Variants of an antibody Fv against a KaiB domain-containing protein

Target, a KaiB domain-containing protein: MDQHEPEGFEESLGNSAQDIYILRLYITGMTPNSKRAVENVKQICEQYLPGRYELEVIDIYQQPTLAQQEQIIAAPTLIKKLPGPLRRLIGDMSNTEKVLIGLDLKSK

Starting Fv: VH: EVQLVQSGAEVKKPGASVKVSCKASGYTFTGYAIHWVRQAPGQGLEWIGYIIPFLGSATYRRKFQGRVTMTADTSTSTVYMELSSLRSEDTAVYYCARRGPDPGNLTHFAYWGQGTLVTVSS VL: DVQVTQSPSSLSASVGDRVTITCRSSQSLLSNNGLNLLSWYLHKPGKAPQLLIYEASNRASGVPDRFSGSGSGTDFTLTISSLQPEDFATYYCQQQYTDTRTFGQGTKVEIK

This is the structural model for those sequences.
Amino acid sequence: MDQHEPEGFEESLGNSAQDIYILRLYITGMTPNSKRAVENVKQICEQYLPGRYELEVIDIYQQPTLAQQEQIIAAPTLIKKLPGPLRRLIGDMSNTEKVLIGLDLKSK
Amino acid sequence: EVQLVQSGAEVKKPGASVKVSCKASGYTFTGYAIHWVRQAPGQGLEWIGYIIPFLGSATYRRKFQGRVTMTADTSTSTVYMELSSLRSEDTAVYYCARRGPDPGNLTHFAYWGQGTLVTVSS
Amino acid sequence: DVQVTQSPSSLSASVGDRVTITCRSSQSLLSNNGLNLLSWYLHKPGKAPQLLIYEASNRASGVPDRFSGSGSGTDFTLTISSLQPEDFATYYCQQQYTDTRTFGQGTKVEIK
């Protein structure tokens, strides 16, 4: 069963169902928390945004300047850069519904 | 200095496969996606897909789904693109590309490999 | 798919001329945070493409100021204010608003 939100919700936020999602997941090495977050985000994106996302995984220890510029205060943190508005989610991304709401893919 | 250095030209017969490499240097390899773009003779640029080296996970344009496979080797900082079941229309120069470093720069390709000519001829 | 169409397909100009290339998209490329997801590239035979303009109007690092981009939504323009001999090339626009990341068909600029 396909559980993705219909195009109508995205359009009510001023987005198109064809919009690409630009996502950045900040982690601190491959800790158990980071590994869960990576796997959870990938699964959610493949299920709900097939062919509609670009994900980068950024290790704060390897790119601290980038993390500082984006004001990352905790890890894991998922940032939606596009479509707007900017969204930030902290944690291992294990609650699919909260992630979908946080990415503006499902109404609260 | 960011550099993307690709493998050399290939000549293949229809039905064969080709594997092009892209070795990255001058940056944290796992922190950026690597995209592939091609240009057939007399044609414009065509995006193929991208790989997330940290995950080894790739996304492909629908046109190439089932024929393209991208992989990454983090120990050598190298991405590979393999295209199978080659046809004459797959003759092209293949480029790897990466976005710019500014977190506000989202989707454009600031860094490119030198290109790899793949010729498919009977 | 989002189509982007360039005009003209080719042109000939003299050194010092002002050159204008247009790119038209089949749908708006303006994101809801105000970014136009349209880039311009220069491509010479035997060389890698070079990014000129991103987000419609931002000049990439190291690109001379004679190159400028303008436009919003569906209509975009690359302007070369004073054409130089090294500007002989094919120019491409690219949309990255959707997952197809479509390039235009290209505009070949020939120096007389």

Residues are numbered sequentially along each chain; those marked VH or VL belong to the binder, and all others to the target. The site centred on the target strand from Tyr53 to Val57, where VH Arg99 paired with Glu56 and VL Arg101 with Glu54. CDR-H2 lay against a hydrophobic patch including Ile27, Val38 and Val57, CDR-H3 and CDR-L1 met the stretch from Lys81 to Gly84, and CDR-L3 ran beside Asp19 and Ile20. All structures and effects on binding were computed predictions, not measurements.

Trial 1 made VH R99I in CDR-H3, where the arginine lay against Glu56 and formed a salt bridge with it, close to the like charge of Arg24. The mutation was predicted to reduce affinity relative to the start. The variant could not be placed reliably on the target. The salt bridge probably mattered more than any relief of repulsion from Arg24.

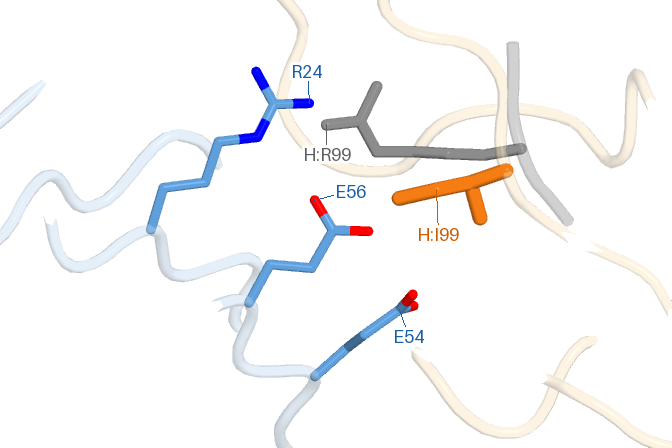
VH R99I overlaid on the earlier pose, with the old side chain gray, the new one orange, and target Arg24, Glu54 and Glu56 blue. These views use one predicted model apiece and draw its polar contacts as dashes; only those that persist from model to model count as bonds in the text.

Trial 2 made VL N33G in CDR-L1, where the asparagine only grazed Lys81, Leu82 and Gly84. Predicted affinity was lower than for the start, which was retained. No dependable pose emerged, and such light contacts do not explain the loss, although glycine may have loosened the loop.

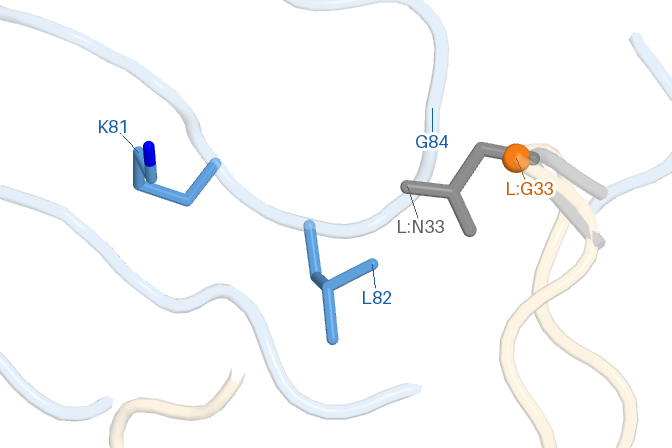
VL N33G overlaid on the earlier pose, with target Lys81, Leu82 and Gly84.

Trial 3 made VL D99V in CDR-L3, where the aspartate rested on Gly51. The modelled complex appeared far more stable, and this became the best design so far. Valine contacted Ile20, Gly51, Arg52 and Tyr53, suggesting that a nonpolar group suited this spot better than a carboxylate, which is costly to bury. Elsewhere, VH Asp102 gained a salt bridge to Arg24 while nearing the like-charged Glu70, VH His35 lost its hydrogen bond to Glu54, and VH Pro103 lost contacts with Arg24 and Leu66.

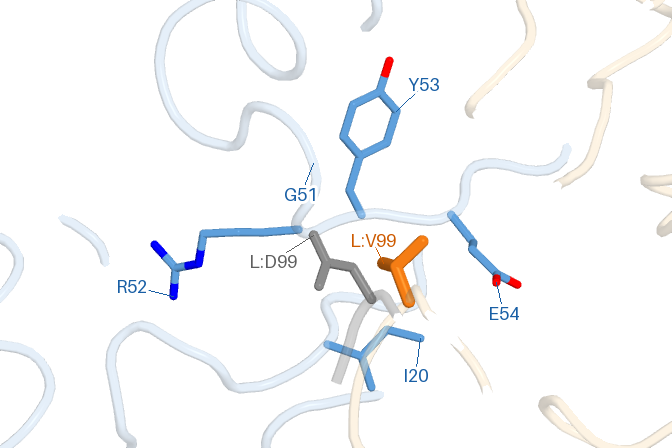
VL D99V with target Ile20, Gly51, Arg52, Tyr53 and Glu54.

Trial 4 made VH I52L in CDR-H2, where the isoleucine lay against target Leu55. Predicted engagement with the target remained steady, and the mutation was not kept. Leucine touched the same residue, so the branching of the side chain apparently mattered little.

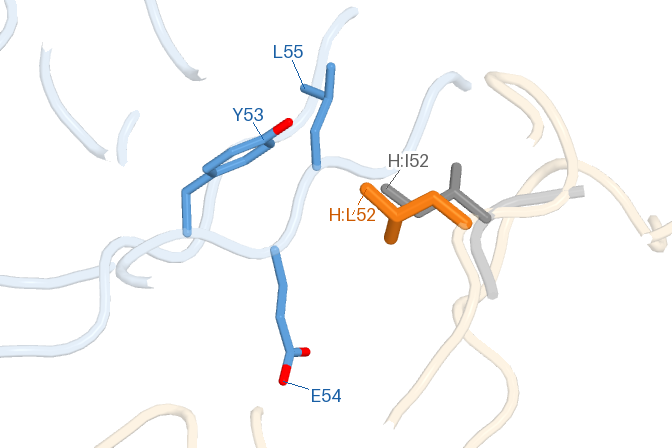
VH I52L with target Tyr53, Glu54 and Leu55.

Trial 5 made VL R101K, changing the CDR-L3 salt-bridge partner of Glu54. Computed binding stayed about level, and arginine was retained. Lysine preserved the bridge, suggesting that either cation could serve. In CDR-H3, contacts gained by VH Pro103 accompanied losses at VH Asp102 and VH Thr107.

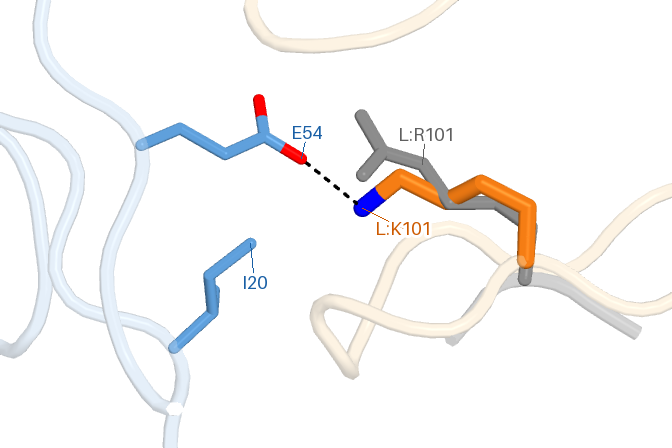
VL R101K with target Ile20 and Glu54.

Trial 6 made VH I52N, again replacing the isoleucine beside target Leu55. This was predicted to give a better binder and was carried forward with VL D99V. Asparagine hydrogen-bonded to the backbone of target Leu55. Satisfying a polar group on the strand probably outweighed the packing lost here, between VH Arg99 and Glu56, and between VL Asn33 and Gly84.

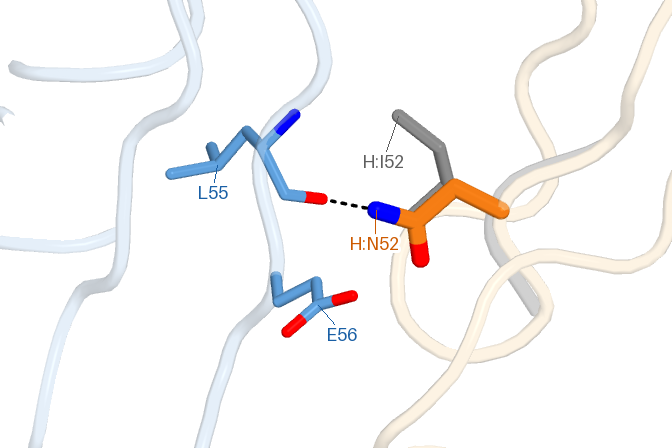
VH I52N with target Leu55 and Glu56.

Trial 7 made VL N32S in CDR-L1, where the asparagine lay against Gly84 and hydrogen-bonded to its backbone and to Asn15. The change was modelled as affinity-neutral and was set aside. Serine kept only the bond to Gly84, implying that the other contacts added little.

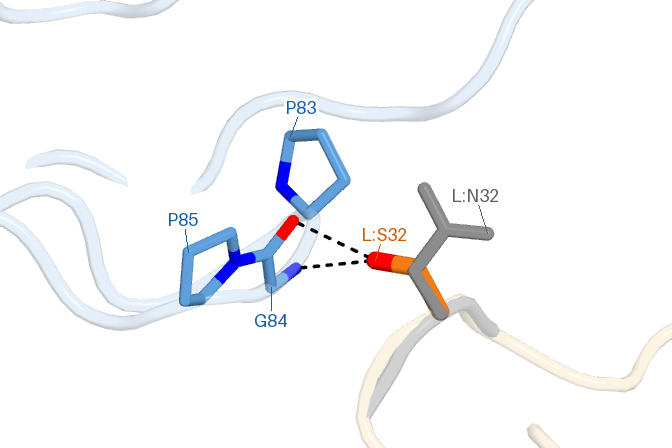
VL N32S, with the earlier binder overlaid on the new pose, beside target Pro83, Gly84 and Pro85.

Trial 8 made VH F54Y in CDR-H2, where the phenylalanine covered Ile27, Met30, Val38 and Val57. Expected affinity was similar to that of the best design so far, and phenylalanine stayed. Tyrosine kept all these contacts except Met30, and the packing by VH Arg99 and VL Asn33 returned. The hydrophobic patch seemed to accept either ring, with no net benefit from the hydroxyl.

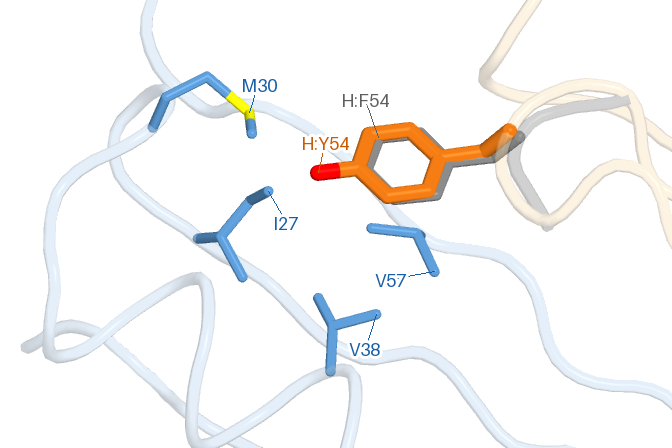
VH F54Y with target Ile27, Met30, Val38 and Val57.

Trial 9 made VH L106H in CDR-H3, where the leucine leaned on Lys81 and Leu82. The modelled complex appeared about as stable as before, and the mutation was dropped. Histidine kept both contacts, reached Ile22 and hydrogen-bonded to Arg24, while contacts with Glu56 and Gly84 were regained elsewhere. The cost of partly burying a polar ring may have offset these additions.

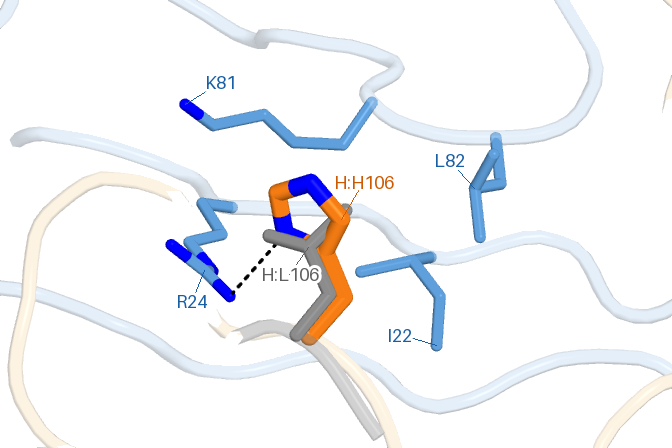
VH L106H with target Ile22, Arg24, Lys81 and Leu82.

Trial 10 made VH A33N in CDR-H1, where the alanine had no persistent target contact in the best design so far. Predicted engagement strengthened, and the mutation joined VL D99V and VH I52N. Asparagine hydrogen-bonded to the backbone of target Leu55 and lay against Glu56, to which its own backbone also bonded. The longer, polar side chain probably secured the same stretch of strand that VH Asn52 held. Packing by VH Arg99 and VL Asn33 returned, while VL Asn32 lost its bond to Asn15.

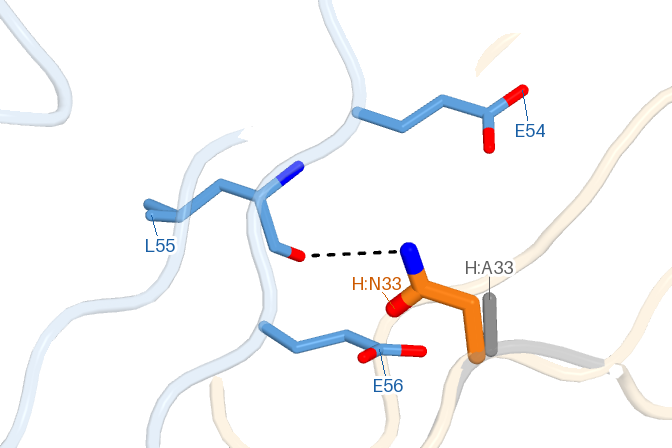
VH A33N with target Glu54, Leu55 and Glu56.

Trial 11 made VH G104N at a CDR-H3 glycine with no lasting target contact. Computed binding hardly moved, and glycine was retained. Asparagine hydrogen-bonded to Lys81, and VH Pro103 picked up Arg24, Leu66 and Glu70, but VH Asp102 lost its hold on Arg24 and Leu66. The loop seemed to trade one set of contacts for another.

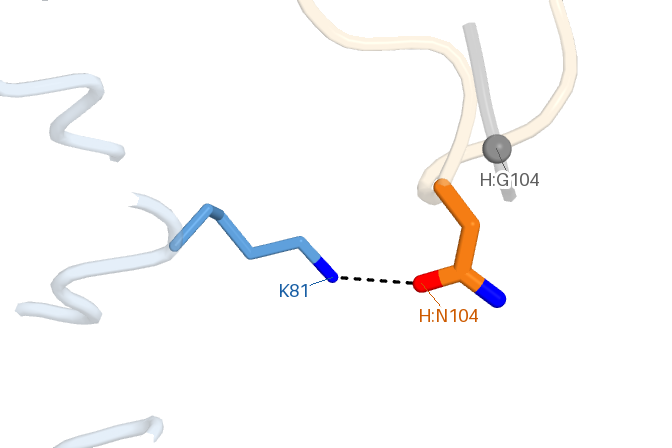
VH G104N with target Lys81.

Trial 12 made VL T98S in CDR-L3, where the threonine brushed Gln18 and Ile20. This was predicted to leave the binder essentially unchanged and was not adopted. Serine made the same faint contacts, so the methyl group probably contributed little.

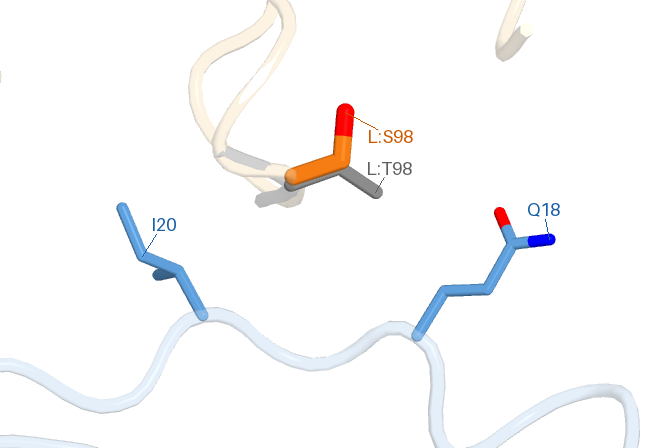
VL T98S with target Gln18 and Ile20.

Trial 13 made VL Y97R in CDR-L3, where the tyrosine rested on Asp19 and shared a backbone-to-backbone hydrogen bond with Ile20. The mutation was predicted to be neutral for affinity, and tyrosine stayed. Arginine kept the backbone bond and formed a salt bridge with Asp19, which may have been worth about as much as the ring packing it replaced. VL Asn32 also regained its bond to Asn15.

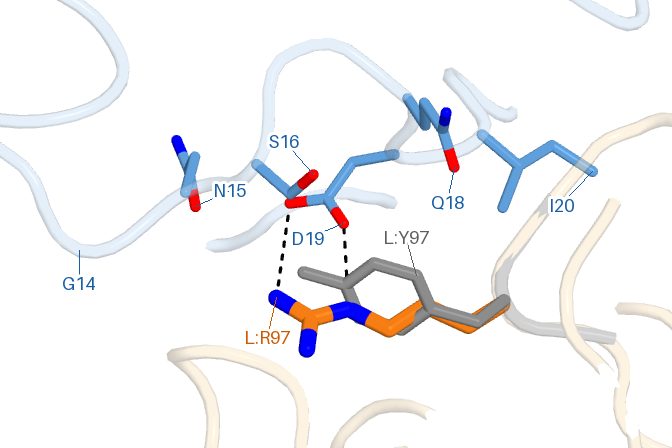
VL Y97R with nearby target residues, including Asn15, Asp19 and Ile20.

Trial 14 made VL Q96G in CDR-L3, where the glutamine scarcely reached Ile20. Modelled affinity was similar, and the mutation was not kept. Glycine remained just as marginal to the interface, suggesting that the side chain did little for binding. New contacts of VH Thr107 with Ile20 and VL Thr98 with Ala17 brought no evident benefit.

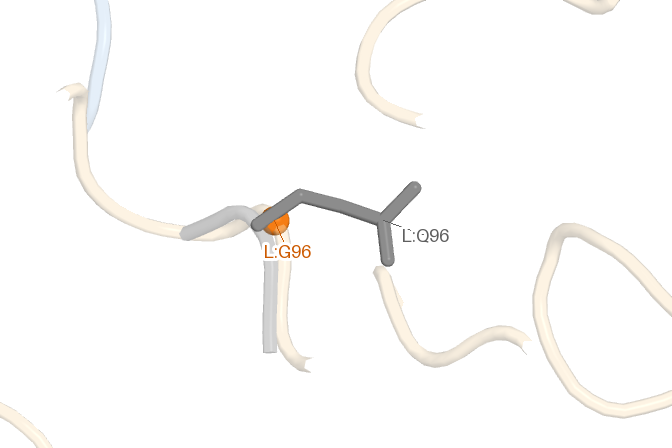
VL Q96G, with no target residue near enough to be drawn.

Trial 15 made VL V99A, shortening the valine that by then touched Ile20 and the run from Gly51 to Glu54. The computed complex appeared about as stable as that of the best design so far, and valine was retained. Alanine touched only Ile20 and Arg52. The large gain from VL D99V therefore probably owed more to removing aspartate than to valine's extra packing.

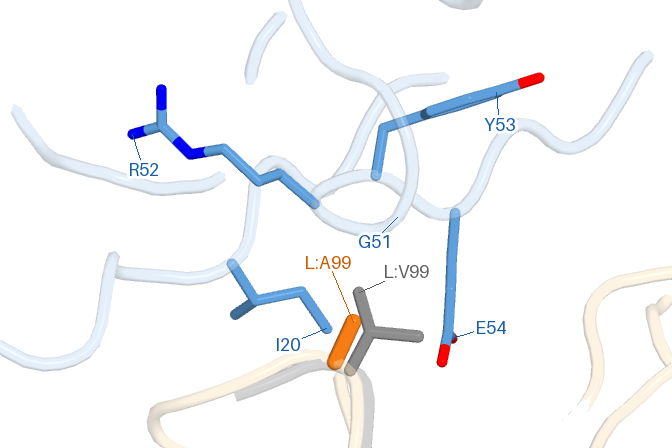
VL V99A with target Ile20, Gly51, Arg52, Tyr53 and Glu54.

The best design overall was that of trial 10, VH A33N + VH I52N + VL D99V. It was predicted to bind far better than the start, and its interface was modelled with confidence.

Final Fv: VH: EVQLVQSGAEVKKPGASVKVSCKASGYTFTGYNIHWVRQAPGQGLEWIGYINPFLGSATYRRKFQGRVTMTADTSTSTVYMELSSLRSEDTAVYYCARRGPDPGNLTHFAYWGQGTLVTVSS VL: DVQVTQSPSSLSASVGDRVTITCRSSQSLLSNNGLNLLSWYLHKPGKAPQLLIYEASNRASGVPDRFSGSGSGTDFTLTISSLQPEDFATYYCQQQYTVTRTFGQGTKVEIK

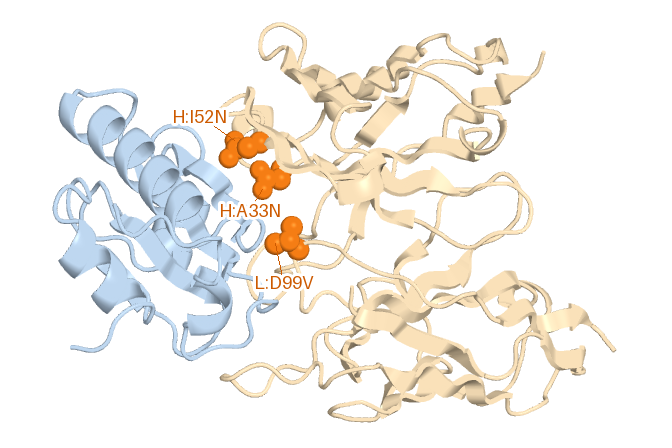
The whole final complex, with the target pale blue, the binder pale orange and the side chains of VH A33N + VH I52N + VL D99V as orange spheres.

Against this target, the predictions favored a binder that matched both the backbone and the charges of the strand around target Leu55. Asparagines at VH 33 and VH 52 supplied hydrogen bonds to that backbone and outperformed the nonpolar residues tried there. Arginine at VH 99 paired with Glu56, and arginine or lysine at VL 101 with Glu54. On either side, the predictions favored a small nonpolar residue at VL 99 and accepted either phenylalanine or tyrosine at VH 54 over the hydrophobic patch.

The choices to avoid, by the same predictions, were aspartate at VL 99, isoleucine in place of VH Arg99, and glycine at VL 33. The substitutions tried at VL 32, VL 96 to 98, VH 104 and VH 106 were tolerated, but even those that added a hydrogen bond or salt bridge brought no predicted gain in affinity.